# Minibinder design against an IrrE N-terminal-like domain-containing protein

The target was the IrrE N-terminal-like domain-containing protein from Lactobacillaceae.

Target sequence: MNDLINDLLNYAFDHGINFMLTRELKSKTPSLADHEQNMIIINMNWYRQAELPRVISHEIGHMRNKDEGVLYFASPTSHIKIEVAADVRGLEILLPMYYNRYYECPDMDNIDFNTVVEQLAIPERLWKYVIEVTRNYLGE

Starting binder sequence: SDKSEKELLFILKIVLPRILKDYKKKYGSDDIDEDSVVEYAKKYLKEYNFDFSDEDTKKVLKELLN

Backbone model:
């Protein structure tokens, strides 16, 4: 898990994304991305520590998508699409790093997706995207 | 600690401009009522489980409205 976090922070650095790792926020306060400061703020006190690689990848996803104002009360429809797009972009970044560390020759038949979603603590609403992003990554 | 307080204030100074931008988008940019913005921000911060002092929130918002 710490290796994937380092991979994601190196990715952020390589793409000119500033980051702040903080333990001063409450355990259920979400991490955030700010396009104007070109910065992600990661709550290292997050109550589900196993989620941290996905949480970081989600905030990087917002930055890669150039999302403005990631903390909105705005209409549920526009927020859902922006958040799903950030989740998908985050998985496109995270999953290749995961497969590179834990598989030698991944393919759609030898990947245990139950283990992937369990180890990365990926919520059920994103499981279909894990499969789709993986298939696209593998060219299958 | 002094470091903890500075870090939280830094985060607040990132969050509140975003909340103010959202307020302006929803209610317009002209003749902004400070009390209305403060109440909006306090509700927003509570929704997202941020625990910032009301005094710091008011102070930063007042500076942003100038």
């Amino acid at each position: 898990m710490n290796d994937l976090i380092n991979d994601l922070l190196n990715y952020a650095f390589d793409h000119g994304i500033n980051f702040m790792l903080t333990r001063e926020l409450k355990s259920k306060t979400p991490s955030l991305a700010d396009h104007e400061q070109n910065m992600i703020i990661i709550n290292m006190n997050w109550y589900r520590q196993a989620e941290l690689p996905r949480v970081i990848s989600h905030e990087i996803g917002h930055m890669r998508n150039k999302d403005e104002g990631v903390l909105y009360f705005a209409s549920p429809t526009s927020h859902i699409k922006i958040e799903v797009a950030a989740d998908v972009r985050g998985l496109e970044i995270l999953l290749p790093m995961y497969y590179n560390r834990y598989y030698e020759c991944p393919d759609m038949d030898n990947i245990d997706f139950n283990t992937v979603v369990e180890q990365l603590a990926i919520p059920e609403r994103l499981w279909k995207y894990v499969i789709e992003v993986t298939r696209n990554y593998l060219g299958e | 600690s002094d470091k903890s307080e500075k870090e939280l204030l830094f985060i607040l100074k990132i969050v509140l401009p975003r909340i103010l931008k959202d307020y302006k988008k929803k209610y317009g940019s002209d003749d902004i009522d400070e009390d209305s913005v403060v109440e909006y921000a306090k509700k927003y911060l509570k929704e997202y489980n941020f625990d910032f002092s009301d005094e710091d929130t008011k102070k930063v918002l007042k500076e942003l409205l100038n």

Every structure and binding outcome below was predicted by computation rather than measured.

## Step 1: Y44E/F50H

Y44E/F50H reduced predicted binding and was not kept. Binder Y44, on helix 2, had rested against target L71 and F73, whereas glutamate found no lasting partner. In the binder's loop, H50 still met target T29 and reached K26, but lost phenylalanine's contacts with target L25 and L32. Both mutations put more polar groups near hydrophobic surface, which probably explained the loss.

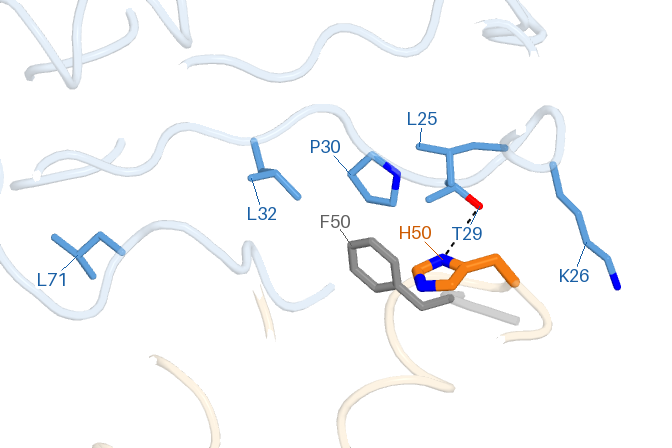
F50H near target L25, K26, T29 and L32, with the old side chain in gray, the new one in orange and target residues in blue. Here and below, any dashes link polar atoms that lie close in one sampled model; some don't hold up in repeat predictions, and the text doesn't count them.

## Step 2: V15I/Y40L/Y44M

The V15I/Y40L/Y44M variant was predicted to bind more weakly, so the parent sequence stayed. Binder I15 sat more firmly against target L32 than valine had, but L40 lost a faint contact with target F73, and M44 held F73 without reaching L71. Thinner coverage of this hydrophobic patch may have outweighed the gain.

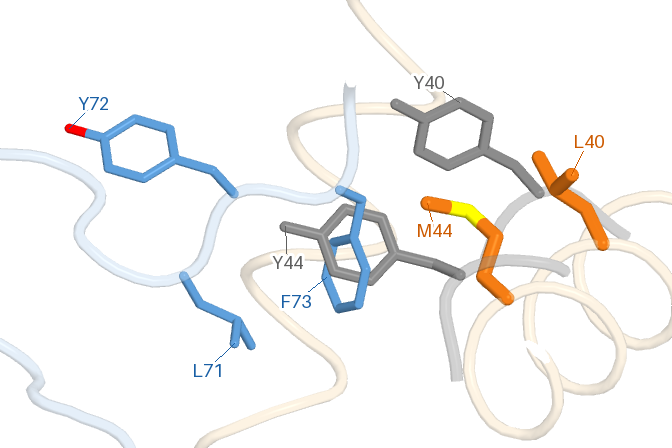
Y44M and Y40L beside target L71, Y72 and F73.

## Step 3: Y40L/Y48T

With Y40L/Y48T, predicted binding was greatly reduced, and the pair was dropped. Binder Y48 had lain against target P30, while Y40 grazed target F73. The variant could not be placed reliably, so its contacts were unknown. Aromatic rings stack well on proline, and a short threonine may have been unable to fill that role, although Y40L could also have contributed.

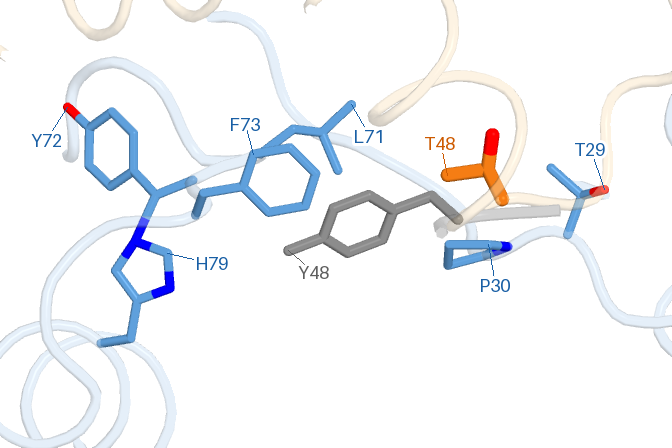
Y48T laid onto the parent's pose, near target T29, P30, L71 and F73.

## Step 4: P17T/Y23F

P17T/Y23F improved predicted binding and gave the new parent sequence. Neither binder position had made a consistent target contact, and afterwards T17 only brushed target E36, so the contacts did not explain the gain. Proline lacks the backbone NH needed for helical hydrogen bonding, and removing it may have steadied helix 1, but neither mutation was tested alone.

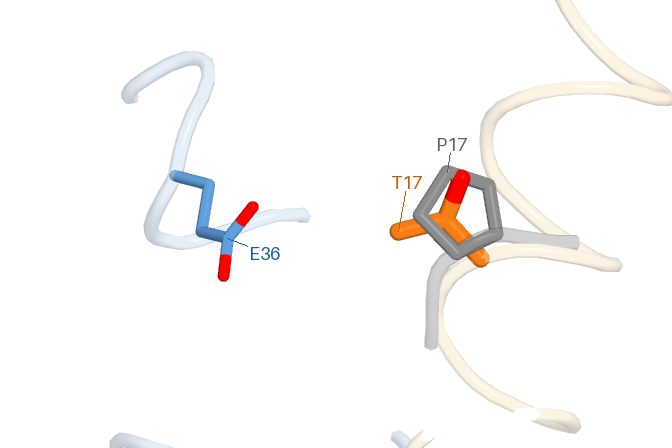
P17T beside target E36.

## Step 5: S4D/L8F

Predicted binding fell sharply with S4D/L8F, which was discarded. Binder S4 had formed a hydrogen bond with target E24; aspartate lost that bond and set a negative charge beside the glutamate. Binder F8 touched E24 as leucine had, and binder R18 gained a contact with target V70. Charge repulsion was a plausible cause, though the bulkier ring at position 8 could not be ruled out.

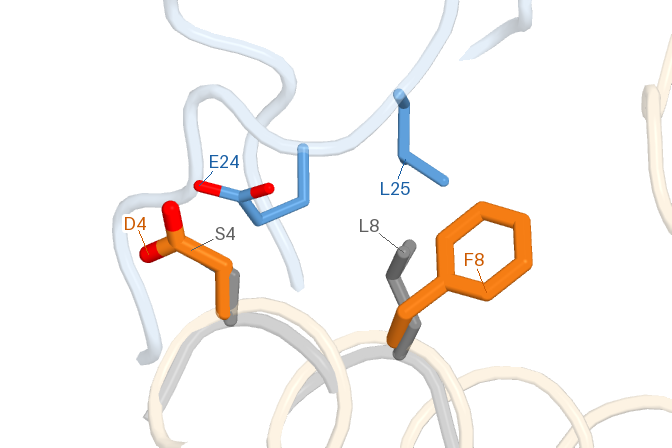
S4D and L8F next to target E24 and L25.

## Step 6: K21R/N49D

The K21R/N49D variant was predicted to bind much more tightly and became the parent sequence. Binder K21 had formed a salt bridge with target E36. Arginine, whose broad charged group can engage several acceptors, bridged both target D34 and E36 and hydrogen-bonded to the backbone of target E68.

In the binder's loop, D49 kept the backbone hydrogen bond to target T29 and traded a contact with target K28 for a salt bridge with K26. Binder I14 also gained a backbone hydrogen bond to target Q37. Both mutations complemented the local charge, so either or both may have driven the gain.

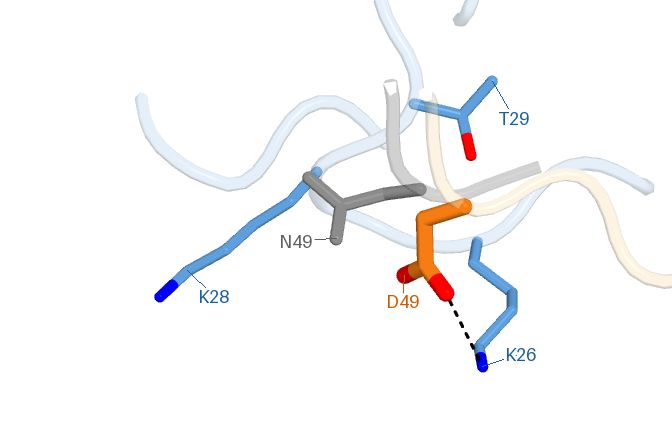
N49D among target K26, K28 and T29.

## Step 7: L8I/I11K/I19R

L8I/I11K/I19R greatly reduced predicted binding and was rejected. No dependable bound arrangement emerged. In the parent, binder I11 had nestled among target M20, T22, L25 and I41, while L8 touched target E24 and I19 skimmed target L71. Burying a lysine in the largely nonpolar site around position 11 would be costly and was the likeliest problem, though the mutations were not separated.

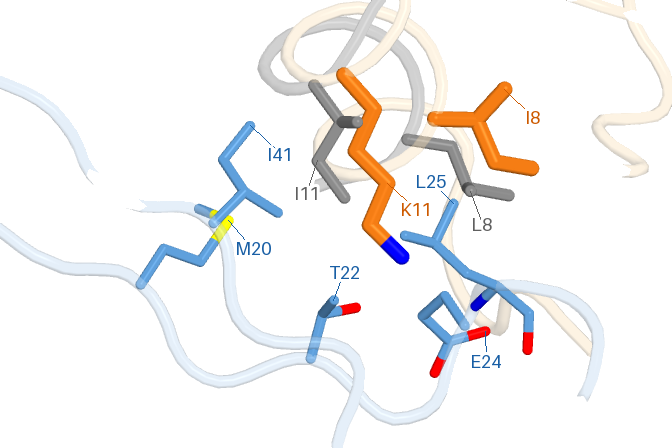
I11K and L8I laid onto the parent's pose, with target M20, T22, E24, L25 and I41.

## Step 8: S4A/D22A

The binder carrying S4A/D22A was predicted to bind more weakly and was set aside. Binder A4 still touched target E24 but lacked serine's hydrogen bond. Binder D22 had contacted target L71 and hydrogen-bonded to its backbone, whereas alanine made no lasting contact. Among other shifts, binder I14 lost its backbone bond to target Q37. The missing hydrogen bonds probably cost more than new packing elsewhere returned.

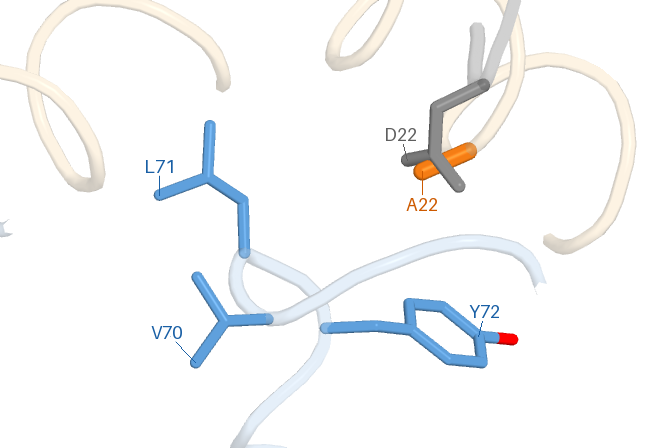
D22A near target V70, L71 and Y72.

## Step 9: T17V/K25R

After T17V/K25R, predicted binding was much weaker, and the parent sequence was retained. Binder V17 lost threonine's contact with target Q37. Binder K25 had formed a salt bridge with target E68 and leaned on V70; arginine instead lay against target Y72 and hydrogen-bonded to it. The backbone bond from binder I14 to target Q37 also disappeared. These losses suggested that even conservative mutations could disrupt a polar network.

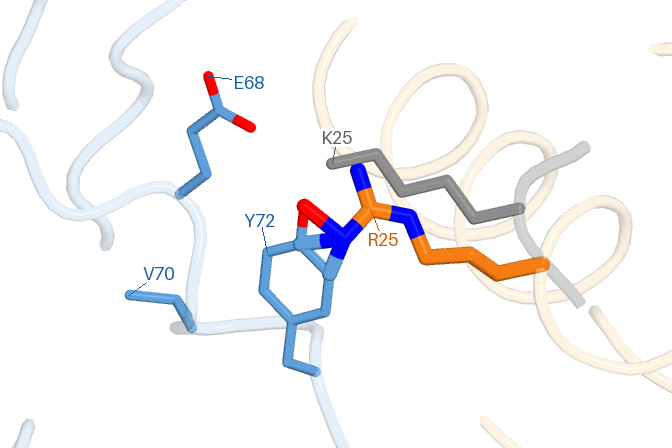
K25R with target E68, V70 and Y72.

## Step 10: F10E/I14T

F10E/I14T left predicted binding essentially unchanged and was not adopted. Both binder positions lost contact with target M39, but E10 still reached target M20, and T14 kept target I41 and the backbone hydrogen bond to Q37. The contacts did not make clear why losing hydrophobic packing cost so little.

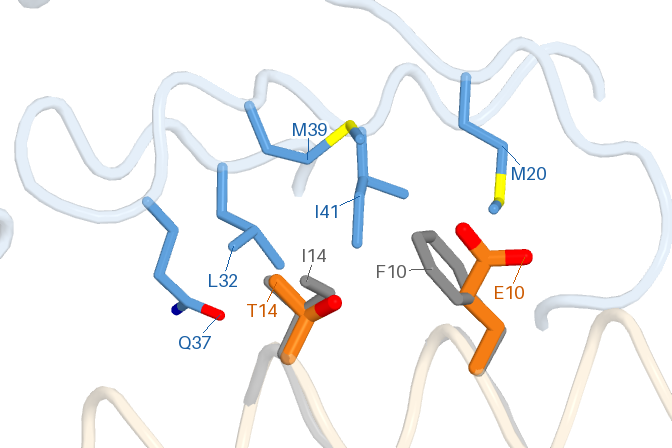
I14T and F10E near target M20, Q37, M39 and I41.

## Step 11: E7V/I14F/R18I

Predicted binding improved with E7V/I14F/R18I, and all three mutations were carried forward. Binder F14 kept isoleucine's contacts with target Q37, M39 and I41 and extended to L32 and D34. Binder I18 replaced arginine's hydrogen bond to the target G69 backbone with packing against D34, G69 and L71. Binder V7 gave up a contact with target M20 and a hydrogen bond to T22, but removed a negative charge beside target E24. Wider nonpolar coverage and less repulsion may both have helped.

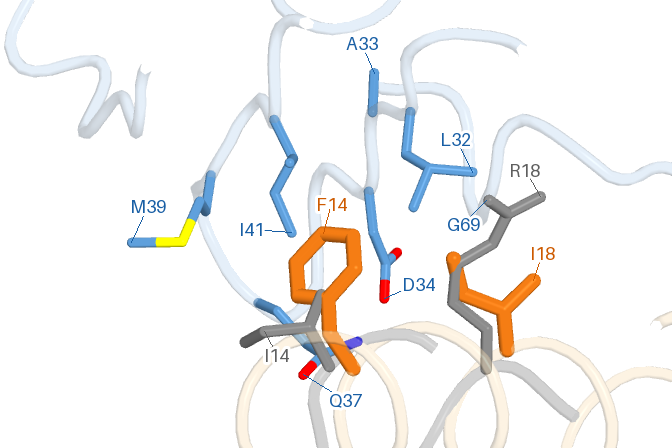
I14F and R18I with target L32, D34, M39, I41 and G69.

## Step 12: L8E/F14M

The L8E/F14M variant was predicted to bind far more weakly and was dropped. Where binder L8 had rested on target E24, glutamate brought a like charge close. Binder M14 preserved most of the ring's contacts but no longer reached target D34. Repulsion at E24 seemed the stronger explanation, echoing step 5, although the more flexible methionine may have added to the loss.

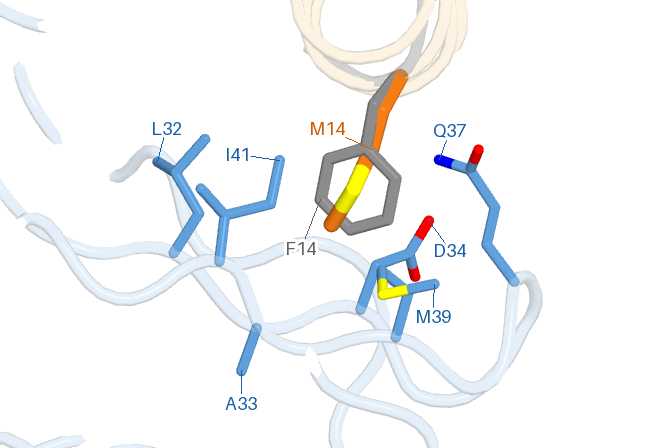
F14M among target L32, D34, Q37, M39 and I41.

## Step 13: I18L/Y44F

I18L/Y44F made little difference to predicted binding, so the parent sequence stood. Binder L18 kept target D34 and G69 but lost L71, while binder V15 gained a contact with target L32. Binder F44 met target F73 just as tyrosine had, suggesting that the hydroxyl was dispensable.

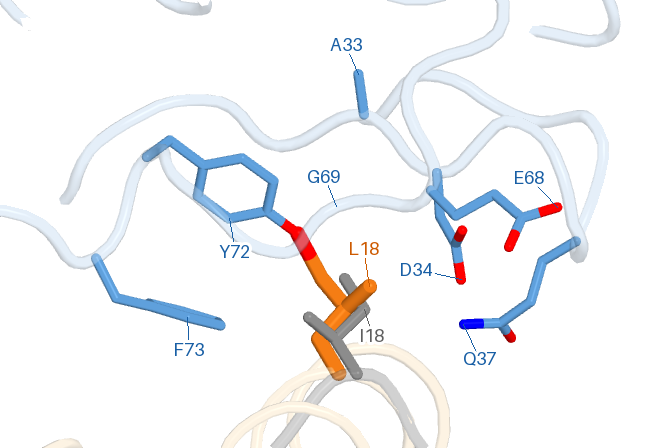
I18L near target D34, Q37, E68 and G69.

## Step 14: F14W/D22I

F14W/D22I sharply reduced predicted binding and was not kept. The variant's position on the target was too uncertain to assign contacts. Binder F14 had occupied the site lined by target L32, D34, Q37, M39 and I41, whereas binder D22 by then only grazed target A74. Tryptophan may have been too large for that site, but an effect of D22I remained possible.

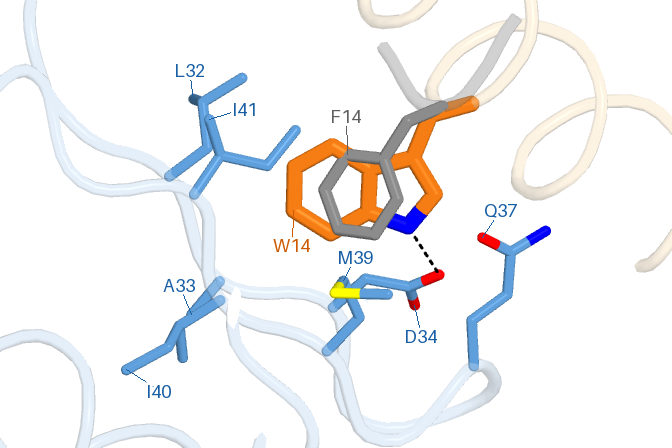
F14W with target L32, D34, Q37, M39 and I41.

## Step 15: F10I/Y44L

Predicted binding was about the same with F10I/Y44L, and the parent sequence remained. Binder I10 kept target M20 but lost M39, and L44 still lay against target F73. Binder Y48 lost its backbone hydrogen bond to target T29. Neither mutated position appeared to need an aromatic ring in this background.

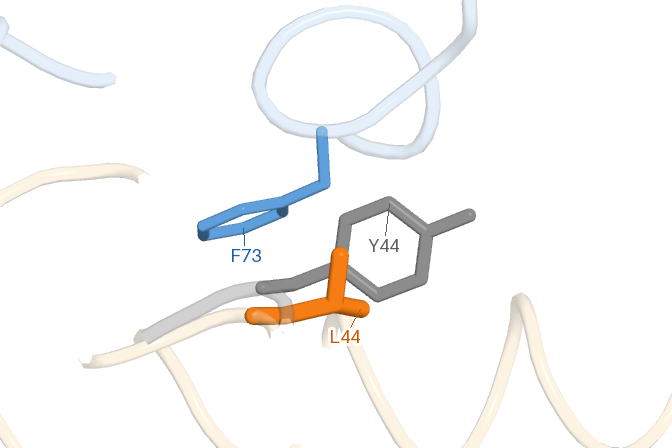
Y44L beside target F73.

## Step 16: F10D/F14A

The F10D/F14A variant was predicted to bind more weakly and was rejected. Binder D10 lost target M39 and only brushed M20. Binder A14 retained the backbone hydrogen bond to target Q37 but none of the ring's packing, and binder V7 lost contact with target E24. The shorter side chains probably left the hydrophobic face of the target's strands poorly covered.

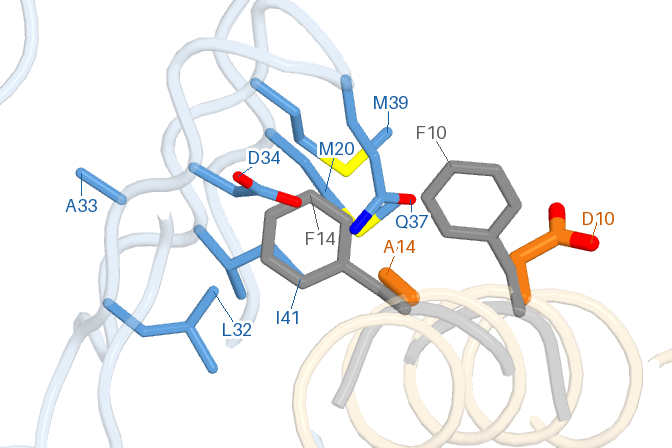
F14A and F10D near target M20, L32, Q37, M39 and I41.

## Final design

The best design came from step 11 and carried E7V/I14F/P17T/R18I/K21R/Y23F/N49D. It was predicted to bind much more tightly than the starting binder, and its interface was modelled with confidence.

Final binder sequence: SDKSEKVLLFILKFVLTIILRDFKKKYGSDDIDEDSVVEYAKKYLKEYDFDFSDEDTKKVLKELLN

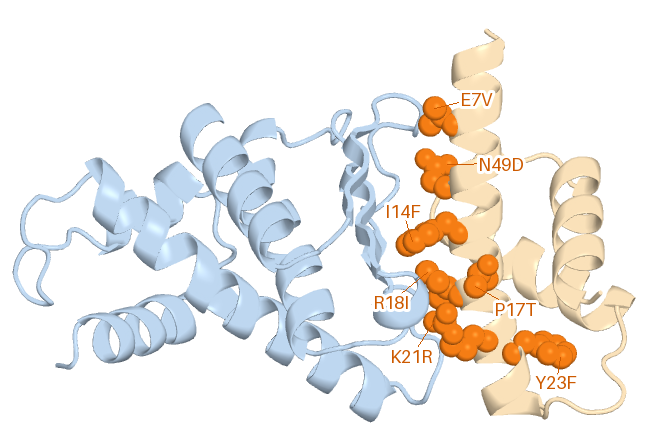
The final complex, with the target in pale blue, the binder in pale orange and side chains that differ from the start as orange spheres.

## What this target wanted from a binder

The predictions favored a hydrophobic face on binder helix 1, with I11 against target M20, L25 and I41, F14 across target L32, M39 and I41, and isoleucine or leucine at position 18 by target D34 and G69. Further along the binder, Y48 covered target P30, L71 and F73, and F50 covered target L25 and L32. Binder positions 10 and 44 were more permissive: isoleucine or glutamate was tolerated at 10, and phenylalanine or leucine at 44.

Around this core, the predictions favored complementary polar groups: binder R21 near target D34 and E36, D49 paired with target K26, and S4 hydrogen-bonded to target E24. The favored helix 1 also had threonine in place of proline at 17 and retained lysine at 25.

The changes to avoid, judging by weaker predicted binding, were acidic residues at binder positions 4 or 8 beside target E24, a charge at 11, tryptophan, methionine or alanine in place of F14, and smaller polar residues at 48 or 50. Because every step combined mutations, these preferences for individual positions remained inferences.